The binder covers a surface made mostly of loops, with a few helix residues alongside, on the polymerase beta nucleotidyltransferase domain-containing protein from Candidatus Cloacimonetes bacterium HGW-Cloacimonetes-3. It is an 86-residue minibinder that presents two helices to this surface. All structures and binding effects described here are computed, and none has been measured.

Target sequence: MAESTTKYGIKAEYWTAILSILKSNPQVGEVILYGSRAKGNYKPGSDIDICLKGNELTQSDINSLITKLDELMLPWTIDLSGYNMITNADLIDHIERVGILL

Starting binder: SINIEPINTFTIKDEEGEEVDVGLFLITVENEDGEEVIIYVLLPEDNDEDINEFIEALEDILEDEGIPRRETREVLRAFLKILAAQ

This is the structural model for those sequences.
Amino acid sequence: MAESTTKYGIKAEYWTAILSILKSNPQVGEVILYGSRAKGNYKPGSDIDICLKGNELTQSDINSLITKLDELMLPWTIDLSGYNMITNADLIDHIERVGILL
Amino acid sequence: SINIEPINTFTIKDEEGEEVDVGLFLITVENEDGEEVIIYVLLPEDNDEDINEFIEALEDILEDEGIPRRETREVLRAFLKILAAQ
């Protein structure tokens, strides 16, 4: 991977930090990017929309990961959701259509 | 506290010789010693490379001036929103 790469408007080193935190929880399986950054129509200040897959993932796990991500002090807002907890069918369809495995 | 104030808009030429309008902003923020720090900032062009370089450069400047990480994040976030509104 190129060292100067920016993926979806975010530098690779920030992705590395984010993914390191997310993967630190053994209940996290796949990490899926969705939303404007996945679709390619994001703006500089757009949220980083992330959906976590994991059959045993709980809301307590999500809340703990949110707290750890906030400690990175990044200027973007990271919107973190658990796939198994999503009830909105349109959101699930969106993630299935445009989601990008990180 | 943090204050970010638009000062002016300038027309300059980019590296390709094309005219672009850039915003000039004044940042007023208090450092850890309680001193007021004033920084003038020209907004970057809307592309991923320039935006990321702007964020990193501004972060470095604020750190060198002794601005706490929380306030630094707030300043950077504010400019990301300003850039998104263009």

In the starting model, binder helix 1 meets the target's Thr6, Lys11, Tyr42 and Pro44. Helix 2 runs past target Asp70, Met73, Pro75 and Trp76 to Pro44 and Gly45. Each trial alters the running best, initially this starting design. Substituted residues always belong to the binder.

Trial 1 changes Asp46 to Met and Arg73 to Lys, a pair predicted to be detrimental to binding. Asp46, in a loop, only grazes target Pro44. Arg73, in helix 2, forms a salt bridge and a backbone hydrogen bond with target Asp70 and rests against Met73. Lysine keeps the charge but offers less reach and fewer hydrogen-bond donors. That may matter, but the variant has no reliable pose, and neither substitution can be singled out.

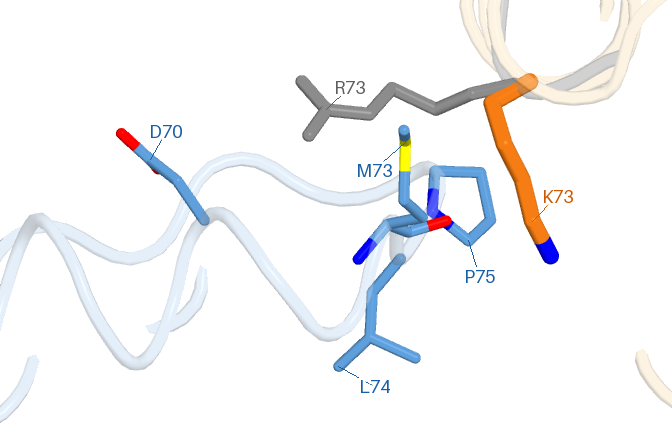
Arg73 to Lys near target Asp70, Met73 and Pro75, with the old side chain gray, the new one orange and target residues blue. Here and below, any dashes link polar atoms that lie close in one sampled model; a bond that most other predictions lack is treated as absent in the text.

Trial 2 makes Asp48 to Glu, for which the model gives impaired binding. From helix 1, Asp48 lies against target Thr6 and Tyr42 and hydrogen bonds to the tyrosine. With glutamate, the binder cannot be placed confidently. Since the charge is unchanged, side-chain length probably matters here.

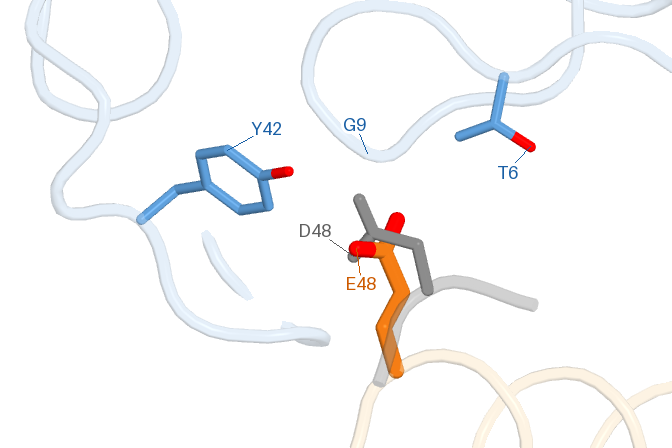
Asp48 to Glu beside target Thr6, Gly9 and Tyr42.

In trial 3, Asn52 to Gln is predicted to bind more weakly than the running best. Asn52, also in helix 1, sits against target Lys11. Glutamine carries the same amide one carbon farther out and leaves the pose uncertain, suggesting another site that suits a short side chain.

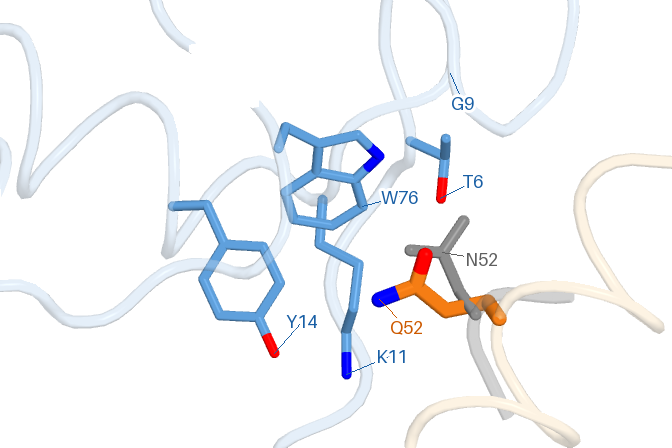
Asn52 to Gln with target Lys11, Tyr14 and Trp76.

With Asp46 to Arg and Glu59 to Ala in trial 4, the modelled binder holds the target about as firmly. The old residues only brush target Pro44 and Tyr14, respectively, and neither replacement makes lasting contact. Elsewhere, hydrogen bonds appear from binder Asn52 to the target Lys11 backbone and from binder Glu56 to Tyr14, without evident benefit. Both substituted positions seem peripheral, and the starting design stays.

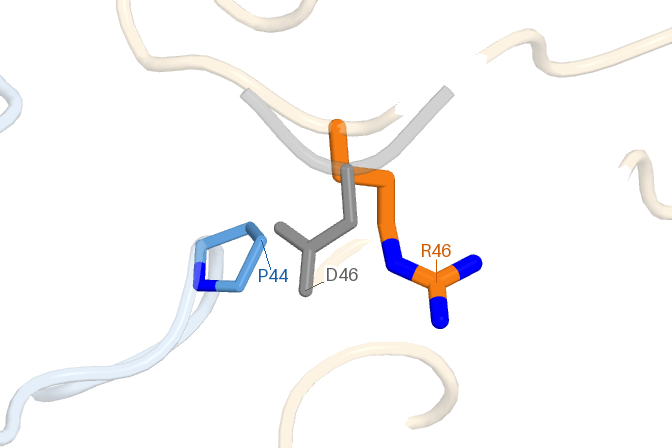
Asp46 to Arg near target Pro44.

For trial 5, Arg69 to Pro with Arg77 to Lys, the predicted binding outlook is strongly positive. In helix 2, Arg69 hydrogen bonds to the backbone of target Leu72 and leans on Met73, whereas proline merely skims Met73. Lys77 trades arginine's hydrogen bond to the target Pro75 backbone for packing against that residue, and binder Asn52 gains a bond to the Lys11 backbone.

These contacts do not readily explain so large a gain. Proline's rigidity might steady the helix near its start, or lysine's aliphatic stem might suit the Pro75 ring, but the effects are not separated. Both substitutions carry forward into the running best.

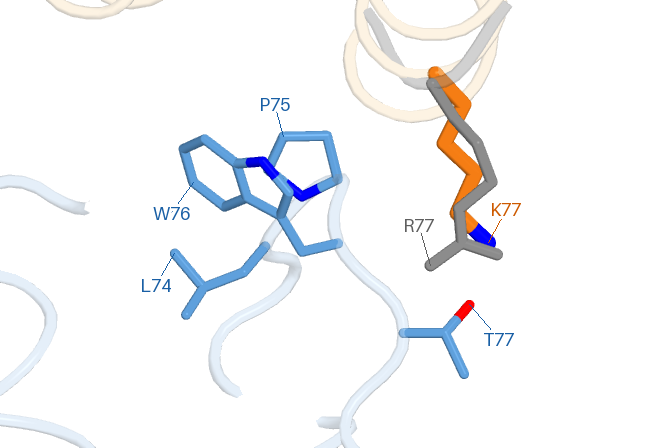
Arg77 to Lys beside target Leu74, Pro75 and Trp76.

Trial 6 combines Asp48 to Tyr with Ile61 to Thr and is classed as sharply reducing predicted affinity. Asp48, which now also touches target Gly9, gives way to a ring that makes only glancing contact with Pro44. The Tyr42 hydrogen bond goes, binder Asn52 loses its bond to the Lys11 backbone, and binder Leu80 leaves Pro44. Position 61 has no regular target contact in either form. Bulk at 48 is the likelier cause, consistent with the glutamate result, although Thr61 could disturb the fold.

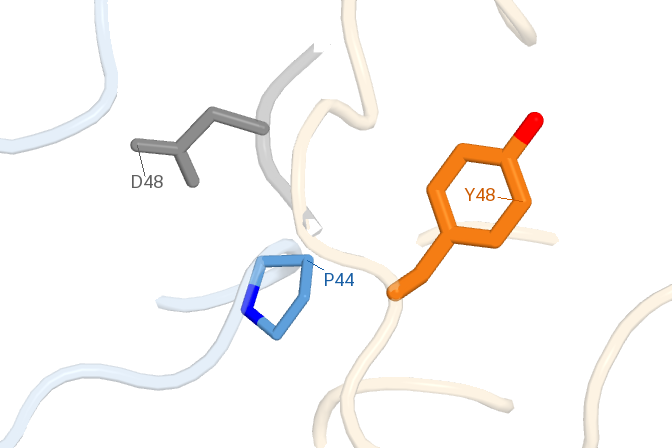
Asp48 to Tyr near target Pro44, with the old binder laid onto the new pose.

As far as modelled binding goes, Glu49 to Ser in trial 7 is highly detrimental. Glu49 in helix 1 hardly reaches target Thr6, and serine makes no consistent contact. However, neighboring Asp48 loses its packing on Thr6 and Gly9, and binder Leu80 comes off Pro44. The effect looks indirect, perhaps because serine supports a helix less well than glutamate.

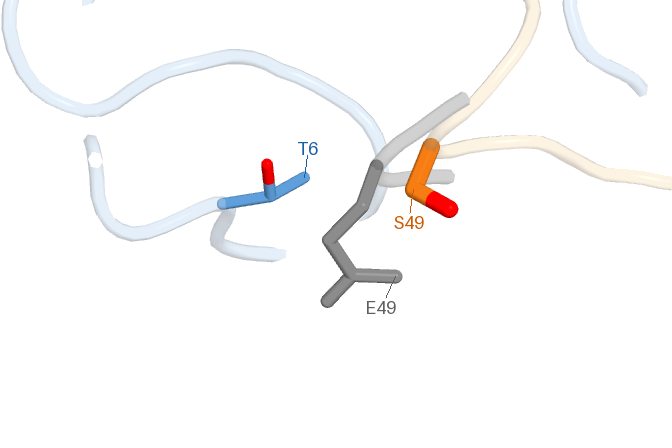
Glu49 to Ser near target Thr6.

Trial 8 makes Ala84 to Asp, and the model reports greatly improved binding. Near the end of helix 2, alanine simply rests on target Lys43. Aspartate keeps that contact and adds a hydrogen bond to the Gly45 backbone. A short carboxylate suits an exposed loop amide, and the nearby lysine may favor its charge, though no salt bridge is seen. Asp84 joins the running best.

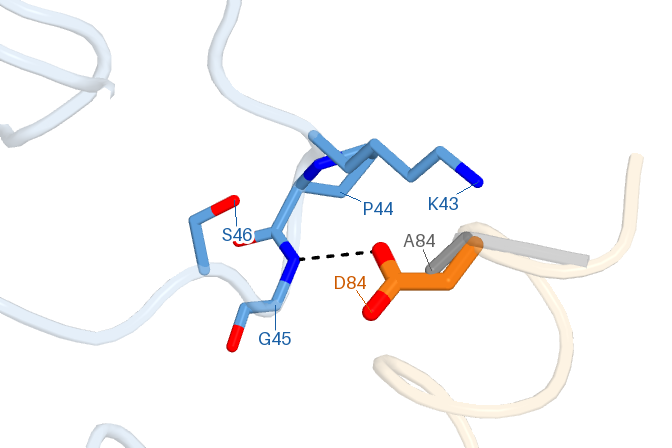
Ala84 to Asp beside target Lys43, Pro44, Gly45 and Ser46.

In trial 9, Arg70 to Lys with Leu80 to Tyr is computed to be much weaker than the running best. Position 70 goes from no stable contact to a faint one with target Met73. Tyr80 touches the same patch as leucine: target Pro44, Gly45, Pro75 and Trp76. Yet binder Asp48 loses packing on Gly9 and Tyr42, and binder Asn52 exchanges its Gly9 backbone bond for one to Thr6. The larger ring may shift helix 1, though Lys70 cannot be excluded as a cause.

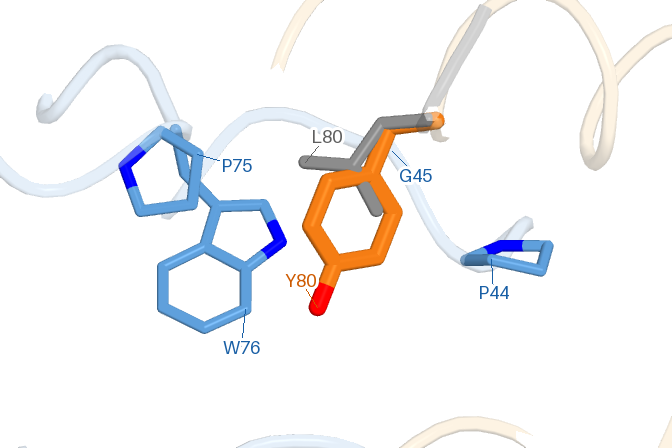
Leu80 to Tyr among target Pro44, Gly45, Pro75 and Trp76.

With Asp84 to Gln in trial 10, the binder is expected to hold the target far less firmly. Glutamine retains the contact with target Lys43 and the Gly45 backbone bond, and adds packing on Pro44 and Gly45, so the contacts do not explain the drop. Since neutral alanine also trails aspartate, negative charge near Lys43 is a plausible requirement.

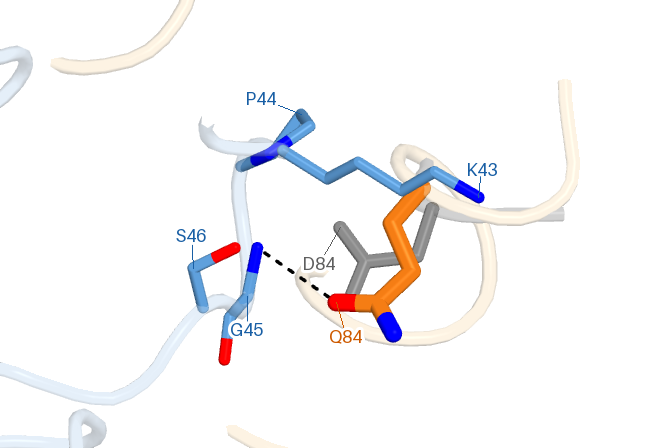
Asp84 to Gln beside target Lys43, Pro44 and Gly45.

Trial 11 pairs Ile51 to Met with Leu83 to Val, and its predicted outlook is negative. The original residues press on target Pro44 from helices 1 and 2, respectively. Methionine maintains contact, while the shorter valine scarcely reaches. Binder Arg73 loses its bond to the target Leu74 backbone, and a new salt bridge between binder Arg70 and target Asp70 does not compensate. Looser cover of Pro44 may contribute.

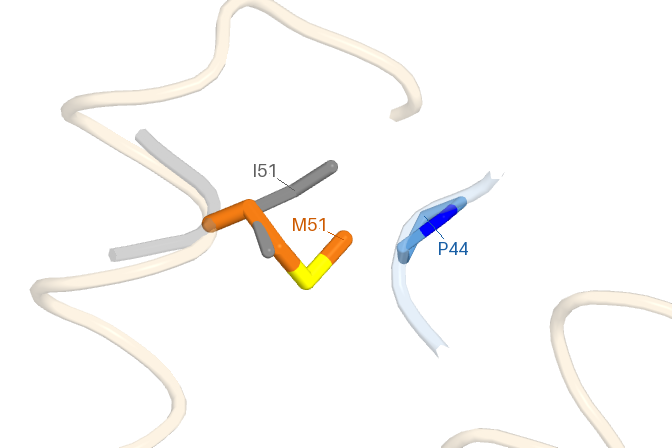
Ile51 to Met against target Pro44.

Trial 12, Glu49 to Gln with Leu80 to Val, is classed as strongly affinity-reducing in the model. No dependable pose emerges. Valine may be too short to span target Pro44 and Trp76 as leucine does. Glutamine, like serine earlier, also removes the charge at 49 near target Thr6, so either substitution could be responsible.

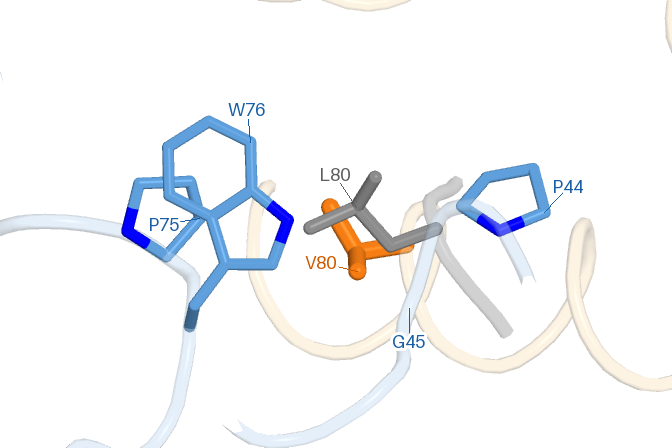
Leu80 to Val among target Pro44, Gly45, Pro75 and Trp76.

In trial 13, Asn52 to Trp is very detrimental to predicted binding. In the running best, asparagine hydrogen bonds to the backbone at target Gly9 and Lys11. Tryptophan keeps the Gly9 bond and spreads over Ile10, Lys11, Tyr14 and Trp76, but loses the Lys11 bond, while binder Asp48 loses packing on Gly9 and Tyr42. Broader contact apparently cannot replace a close polar fit.

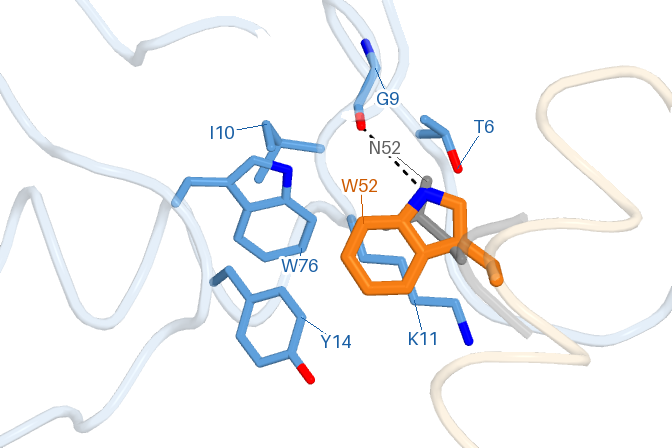
Asn52 to Trp with target Gly9, Ile10, Lys11, Tyr14 and Trp76.

For Asn52 to Asp in trial 14, the model returns severely impaired binding. Aspartate still touches target Lys11 but bonds to Thr6 in place of the Gly9 and Lys11 backbone, and binder Asp48 loses its Tyr42 bond. Asparagine can both donate and accept hydrogen bonds, whereas aspartate only accepts. Together with glutamine and tryptophan, this suggests that the site needs both the amide and its short reach.

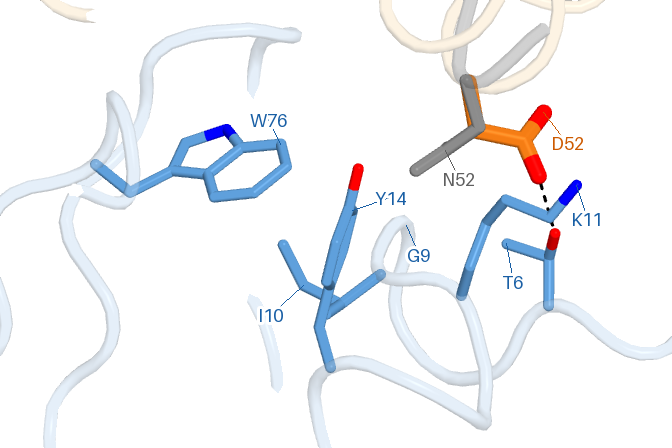
Asn52 to Asp with target Thr6, Gly9 and Lys11.

Trial 15, Ile51 to Thr with Leu80 to Ile, is predicted to be far weaker than the running best. Thr51 still meets target Pro44, though with less nonpolar surface. Ile80 keeps Pro75 and Trp76 but releases Pro44 and Gly45, and binder Asp48 loses its Tyr42 bond. Branching close to the backbone may keep isoleucine from bridging the loops, but Thr51 could share the cost.

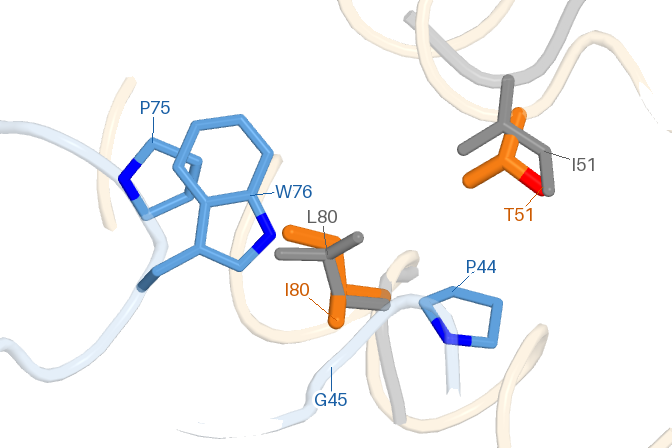
Leu80 to Ile and Ile51 to Thr around target Pro44, Gly45, Pro75 and Trp76.

With Leu83 to Glu in trial 16, the modelled binder holds the target much less firmly. Leucine covers target Pro44, and the glutamate variant has no trustworthy pose. A carboxylate is probably a poor partner for that nonpolar ring.

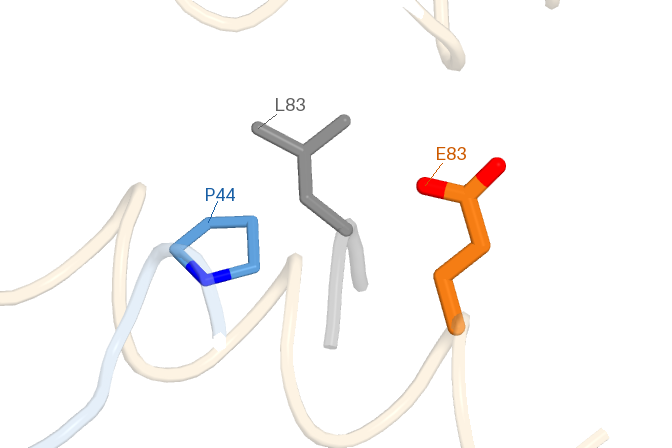
Leu83 to Glu near target Pro44, with the variant laid onto the earlier design's pose.

The best design overall comes from trial 8 and carries Arg69 to Pro, Arg77 to Lys and Ala84 to Asp. It is predicted to bind far better than the start, with a confidently modelled interface.

Final binder: SINIEPINTFTIKDEEGEEVDVGLFLITVENEDGEEVIIYVLLPEDNDEDINEFIEALEDILEDEGIPPRETREVLKAFLKILDAQ

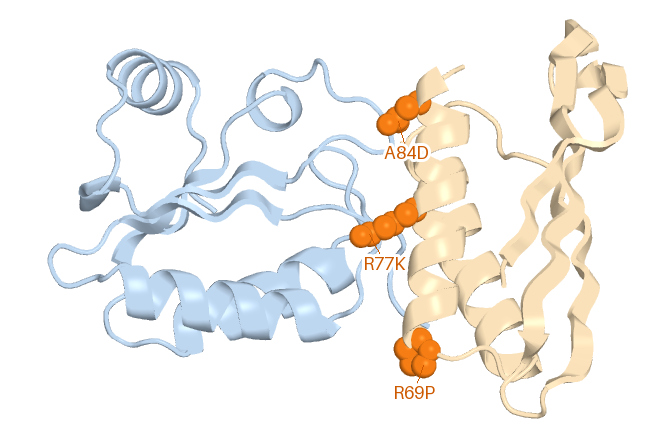
The whole final complex, with the target pale blue, the binder pale orange and side chains that differ from the start as orange spheres.

For this target, the predictions favor a nonpolar center with short polar side chains around it. Binder Leu80 bridges target Pro44, Gly45, Pro75 and Trp76, while binder Ile51 and Leu83 cover Pro44 and binder Leu76 and Lys77 cover Pro75. Every alternative tried at 51 and 80 fares worse, though always alongside another substitution.

The clearest polar preferences are binder Asp48 at target Tyr42, Asn52 at the Gly9 and Lys11 backbone, and Asp84 at Lys43 and Gly45. Binder Glu56 and Arg73 supply salt bridges to target Lys11 and Asp70, although neither is tested alone. Pro69 and Lys77 are favored as a pair, and Glu49 is worth keeping despite its slight contact. The models argue against lengthening the side chains at 48, 52 or 84, placing an acid at 52 or 83, and accepting extra contacts that displace helix 1 from the target's loops.